Side-chain preferences of a nanobody modelled against a xylose isomerase-like TIM barrel protein

A tryptophan, set in a helix among charged and aromatic neighbours, is the most distinctive residue of the site considered here. It belongs to the target, a xylose isomerase-like TIM barrel domain-containing protein from Streptococcaceae, and the binder is a nanobody (VHH). All structures and binding outcomes below come from computation, and none has been measured.

Target sequence: MNNQLVANLLIFEEKWKNGERQSQLIQNALDFGFTAIEIRREYFFNLKEEIEEIKALRIKNNFELYYSIPDKIFVDGKVNPEFRNYISESKELGVSKIKCNIGDFQNFKGNMKEELSFILDNSFEVNVENDQSKENGTIAPIQTFLAKVSNEGLDIGFVYDIGNWLFVSESPETAKEELKTYTRYIHLKDVNKLSNSELTVVGIDKGQLDWRNLLKDLLKDYPLAIEYPMENNEDFNNDLETIKTYLESLS

Starting nanobody: QLQLVESGGGLVQAGGSLRLSCTASGFTFNMGWFRQGPGKEREFVASIYVPSGDTYYADSVKGRFTISRDNAKNTLYLQMNSLKSEDTAVYYCATVDRFGGYGYSESDYDYWGKGTRVTVSS

Co-folded model of the target and the binder:
């Protein structure tokens, strides 16, 4: 298969909630055979110590590192100053890709090329993702931002999160059509409706999304991340086999 | 489902102190305090990002207010010192059971208390 399969550490959310650090979760992902891992900024209990632990782990193991940063580029119409910290962290970790959210671009009046240069003038790829919030997860604001980025010759792409659209009452199929030209990384999950009409994230084939059809002509040769909590090792191994079989069928 | 119970509001003289508390009934990523003064929009006061324990403060309260959390009781506190008439507001406790941001925006929170009134007299 030509696609990189990525372990987003949300897979191990239960272990993280019980106090396991991301260096331990990375080892779990390596044990499942992953060679690309997406760590989560919000999973740091102690940022400085854990960055050193991850760096030490990278000396011992050969894997590609992605960084999920769940914060927005624009806050109250201005570039978010916290991104200076996120860029410093990304450089120290040696990540190849970062993912973040757009935020309040609607009220931004500045020069995008000048003000985003500190984010973009680095060795790692920069993408924005749809999350489960109205601000960051609806189609039109995302399309508007990415069109402007592209028109100005800036290198920001899109992470298509297959499962987040329903949480903001958007159609995954419509989002695919509107945003596929910008998409270069995909997050995979499924979504189910509970008896109380609330939505919940579930593993593939346990929900209502036709994920195989959604990935068709969207995925191409881009990375695919698994981003849902595992039920147990056996179920997760079955999911991995299902996904790998699907990816093999594409080539 | 998360429930929030606030207490500790009241009438206080300028220069005085109050301590607000808020108890939450579940796992939390962030807990925070917001306030709404007369004729004003609700604004951020202070927050804790629970996993790391990092705290954030609005500029208007830095050095005067201290946010803290008792993990065993799942209780959030706001110690308010050197109170000014501008601090008069209804104070709201807020929380979220999944990551919604680092906690300095209203959109980062899903669950809100009913509020407790603080009146600072001159």

Residues are numbered sequentially along each chain, not by an antibody scheme. Initially, binder residues F27, F29 and P51 gather around the target's tryptophan, W16, with F27 also reaching target K17 and P51 target F45. Binder F99 rests against target E42 and P70. Hydrogen bonds join binder Y49 to the backbone of target E42, and binder Y102 to target R41. Each variant is made from, and compared with, the best design so far, called the template.

1. D54I and Y104L replace two binder residues that have no steady contact with the target. Computationally, the binder carrying both compares unfavourably with the template, and it cannot be placed on the target with confidence. The starting contacts do not explain the loss, and neither mutation can be singled out.

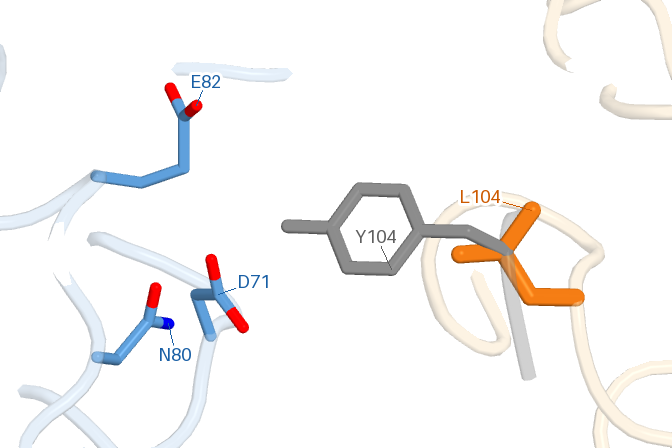
Binder mutation Y104L near target D71, N80 and E82, with the old side chain in gray, the new one in orange and target residues in blue. Only one of the repeated predictions is pictured each time, with dashes for its possible hydrogen bonds; the text follows the consensus of the predictions, so the two can differ.

2. S52D and Y102H alter a binder serine that grazes target F44 and F45 and the tyrosine that hydrogen-bonds to target R41. If both were made, binding would probably be compromised. No reliable bound arrangement emerges. Histidine may be too short to reach R41, or aspartate may be poorly tolerated beside two phenylalanines.

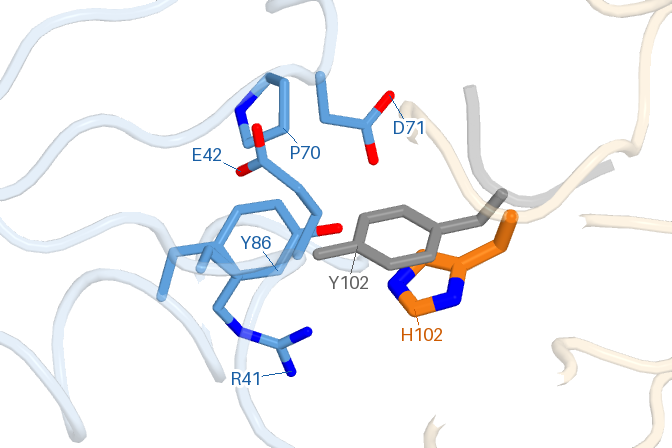
Y102H, laid onto the template's pose, with target R41, E42, P70, D71 and Y86.

3. Y102M alone exchanges the partner of target R41 for a flexible, nonpolar side chain. In this variant, the interaction is predicted to weaken, and its geometry is uncertain. Methionine has neither ring nor hydroxyl, which suggests that hydrophobic bulk is insufficient here.

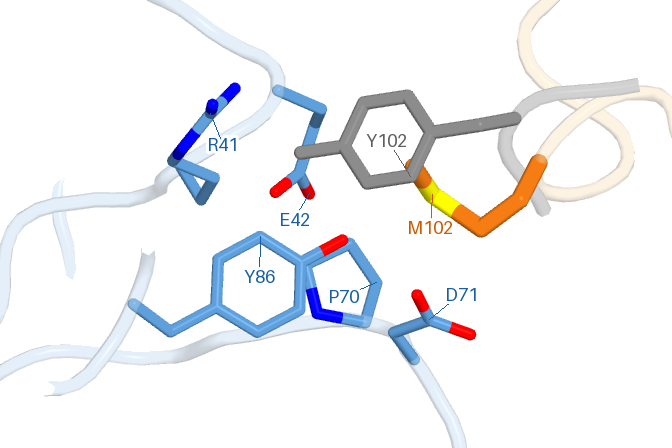
Y102M beside target R41, E42, P70, D71 and Y86.

4. Y102R puts a long, positively charged side chain in place of the same hydrogen-bonding tyrosine. Computed binding is less favourable than the template's, and no dependable pose results. Although the target offers acidic residues nearby, repulsion from its R41 or loss of the ring may outweigh them.

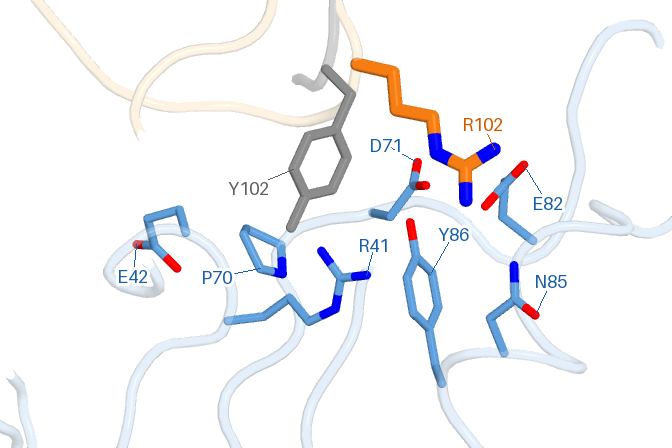
Y102R, superimposed on the template's pose, among target residues including R41, E42, D71 and E82.

5. Y102D offers target R41 a negative charge in place of the tyrosine hydroxyl. This mutation would probably impair binding. The model does not settle on a complex, so there is no evidence of a salt bridge. Taken together, the substitutions at 102 suggest that tyrosine's reach and shape matter more than charge.

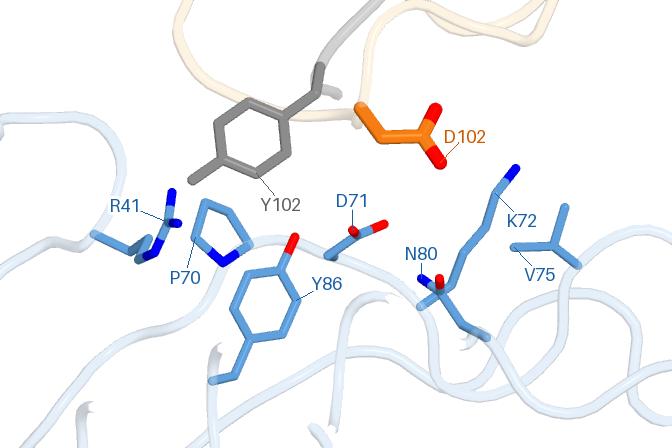
Y102D, overlaid on the template's pose, with target residues including R41, P70, D71 and K72.

6. D54E adds one methylene to a binder aspartate that has no stable partner on the target. In this variant, the predicted interaction is greatly strengthened, and it becomes the template. E54 forms a salt bridge with target R41, probably because the longer side chain brings the same charge within reach. Elsewhere, binder Y56 gains packing against target E82 and binder Y104 against target V75, while binder F27 loses its contact with target K17.

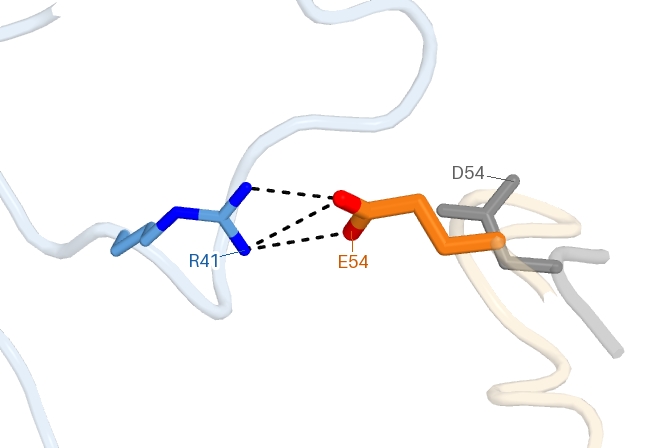
D54E and target R41.

7. F99I and Y104L replace two binder rings with branched aliphatic groups. In the new template, F99 lies against target E42 and P70, while Y104 hydrogen-bonds to target D71 and N80 and leans on D71 and V75. Computationally, the double mutant binds far less favourably, with no trustworthy placement. Leucine cannot make the tyrosine's hydrogen bonds, a plausible cause, although the share due to F99I is unknown.

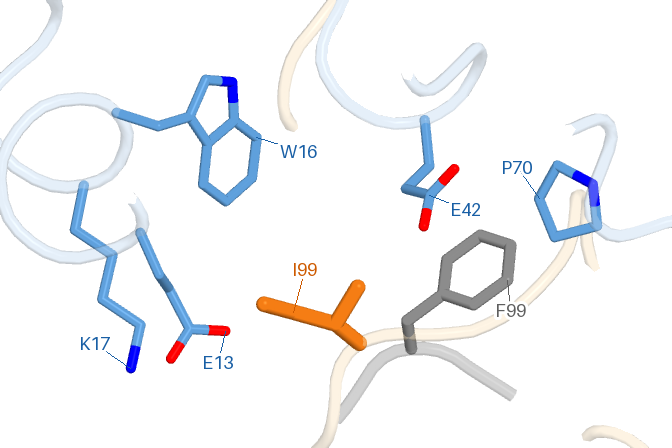
F99I, laid onto the template's pose, with target E13, W16, K17, E42 and P70.

8. Y49K and Y102Q remove two binder tyrosines. Y49 rests on target E42 and hydrogen-bonds to its backbone, while Y102 hydrogen-bonds to target R41 and lies against R41 and D71. If both were replaced, binding would probably be severely compromised. The new contacts cannot be assigned, but flexible side chains may be poor substitutes for rings that combine packing with a well-placed hydroxyl.

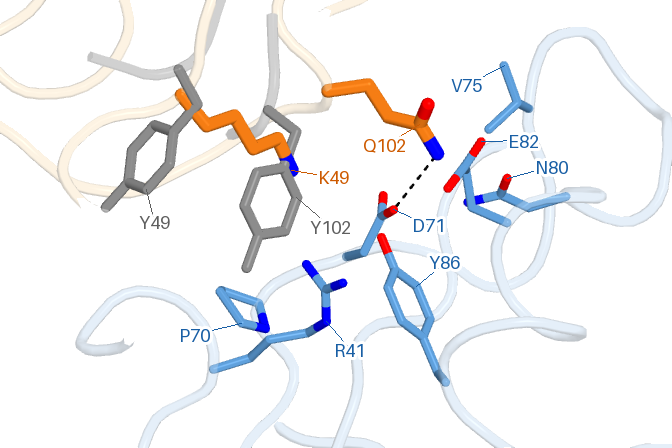
Y102Q and Y49K, with target residues including R41, P70, D71 and Y86.

9. S105Y enlarges a binder serine that only brushes target K72. The modelled interaction is greatly weakened. Y105 does lie against target K72 and V75, but binder Y104 loses its own contact with V75. The added ring may therefore compete with its neighbour for the same surface.

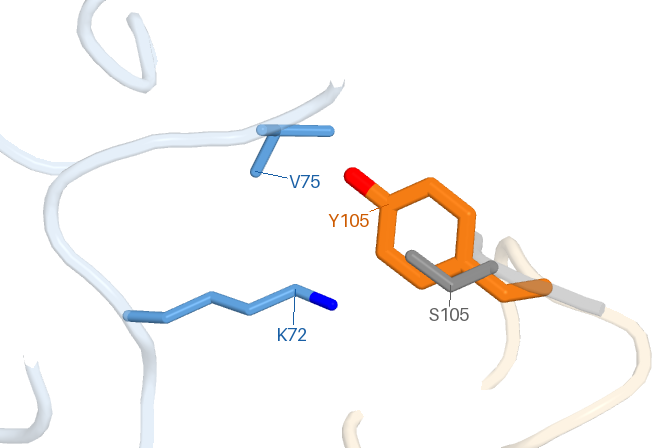
S105Y beside target K72 and V75.

10. G103R introduces a large, charged side chain at a binder glycine with no persistent target contact. Computed binding falls far below the template's, and the pose is unresolved. Lost contacts at 103 cannot account for this. Glycine may permit a loop shape that positions the flanking tyrosines, or arginine may simply not fit.

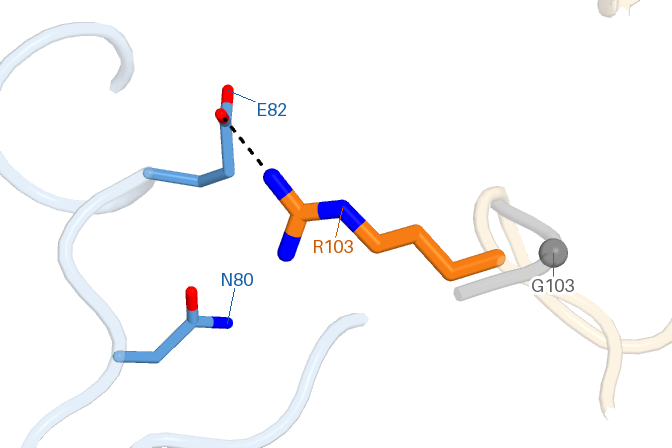
G103R near target N80 and E82.

11. Y104S keeps a hydroxyl but removes the ring from the binder residue that engages target D71, V75 and N80. Were it made, binding would probably suffer greatly. No convincing complex is obtained. This single mutation shows that the prediction depends on position 104, presumably because serine is too short to reproduce either the packing or the hydrogen bonds.

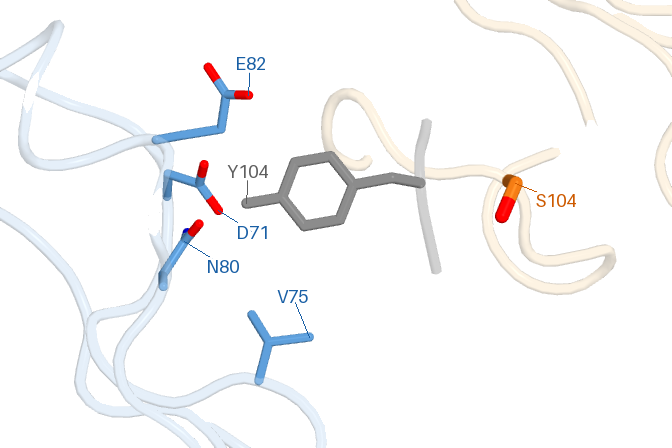
Y104S with target D71, V75, N80 and E82.

12. S52V places a branched, nonpolar group where the binder's serine sits against target F45. In this variant, the interaction is predicted to be much weaker, and the binder's position is uncertain. Valine might seem suited to a phenylalanine neighbour, but the space may admit only a small residue, or the hydroxyl may support the binder's loop.

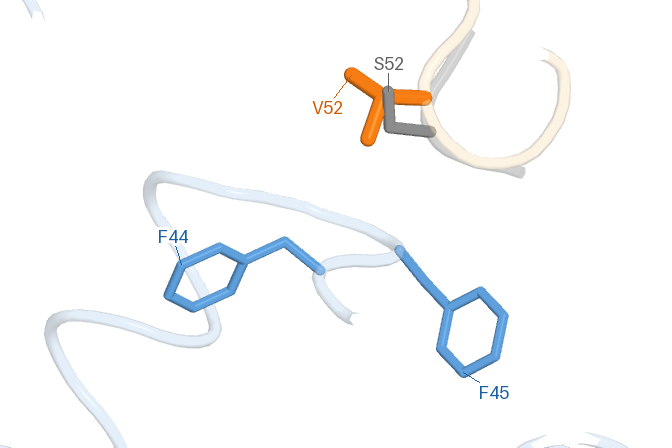
S52V beside target F44 and F45.

13. P51G and Y104I change the binder proline that touches target W16 and F45 and the tyrosine that meets target D71, V75 and N80. Computationally, this binder compares very unfavourably with the template and adopts no well-defined pose. Glycine probably sacrifices packing and rigidity, and isoleucine has no hydroxyl, but their effects cannot be separated.

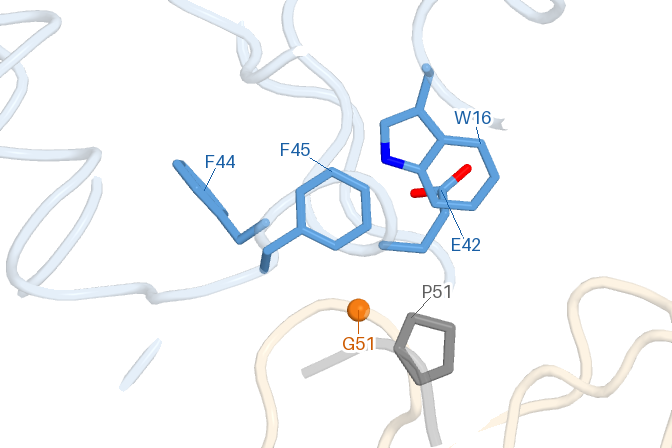
P51G with target W16, E42, F44 and F45.

14. F29Y and F99V alter two binder phenylalanines, the first against target W16 and the second against target E42 and P70. If both were made, binding would probably be improved, so they join E54 in the template. Y29 keeps the W16 contact, while V99 retains E42 and touches W16 instead of P70. A better fit around the tryptophan may be responsible, though neither mutation can be credited alone.

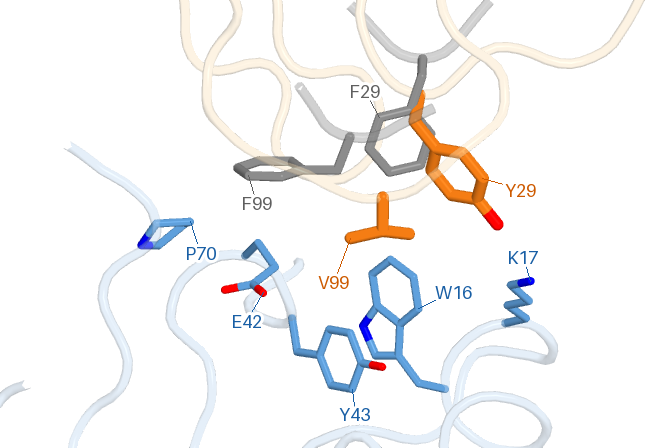
F99V and F29Y with target W16, K17, E42, Y43 and P70.

15. E54D and G101I shorten the binder glutamate that pairs with target R41 and enlarge a glycine that skims target P70. In this variant, the predicted interaction is weakened, and neither mutation is kept. D54 scarcely reaches R41, I101 finds no steady partner, and binder S105 loses the hydrogen bond it makes to target K72 in the template. The result agrees with a need for glutamate's length at 54, although G101I may contribute.

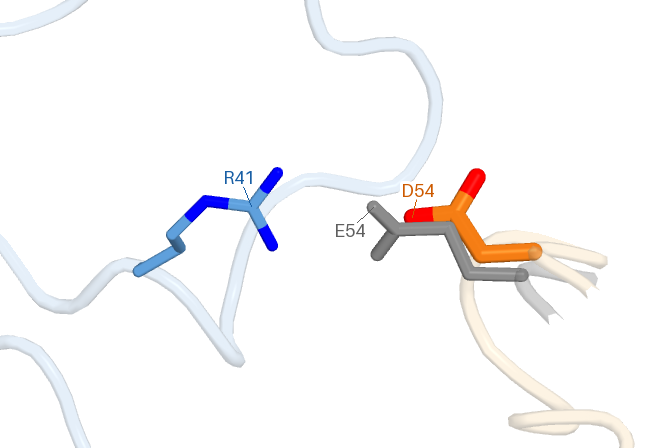
E54D and target R41.

The best design overall is variant 14, which carries F29Y, D54E and F99V. It is predicted to bind far better than the starting nanobody, and its interface is modelled with moderate confidence.

Final nanobody: QLQLVESGGGLVQAGGSLRLSCTASGFTYNMGWFRQGPGKEREFVASIYVPSGETYYADSVKGRFTISRDNAKNTLYLQMNSLKSEDTAVYYCATVDRVGGYGYSESDYDYWGKGTRVTVSS

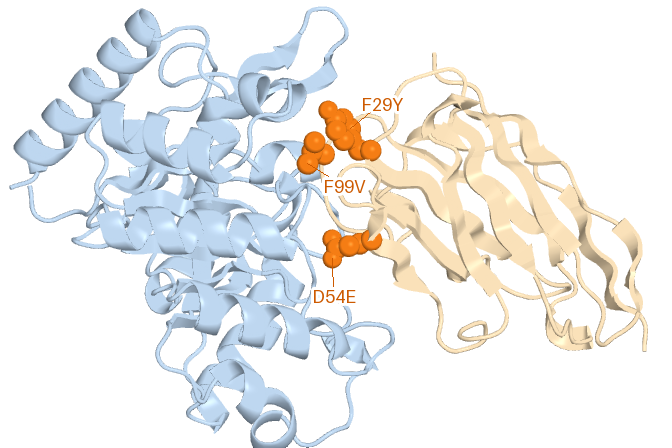
The whole final complex, with the target in pale blue, the binder in pale orange and the side chains that differ from the start as orange spheres.

The predictions favour a binder that meets target R41 with both a glutamate at 54, long enough for a salt bridge, and a hydrogen-bonding tyrosine at 102. They also favour tyrosine at 104, which in the final design hydrogen-bonds to target D71 and lies against D71 and K72. Target W16 is covered by an aromatic ring at binder position 29, proline at 51 and a compact valine at 99, while binder Y49 and Y56 rest on target E42 and E82, respectively, although none of these positions is varied alone. Small residues appear best at binder positions 52 and 105 (serine) and 103 (glycine). On this evidence, the changes to avoid are shortening the acid at 54, replacing the tyrosines at 102 and 104, and adding bulk at 52, 103 or 105, even where a larger side chain makes contacts of its own.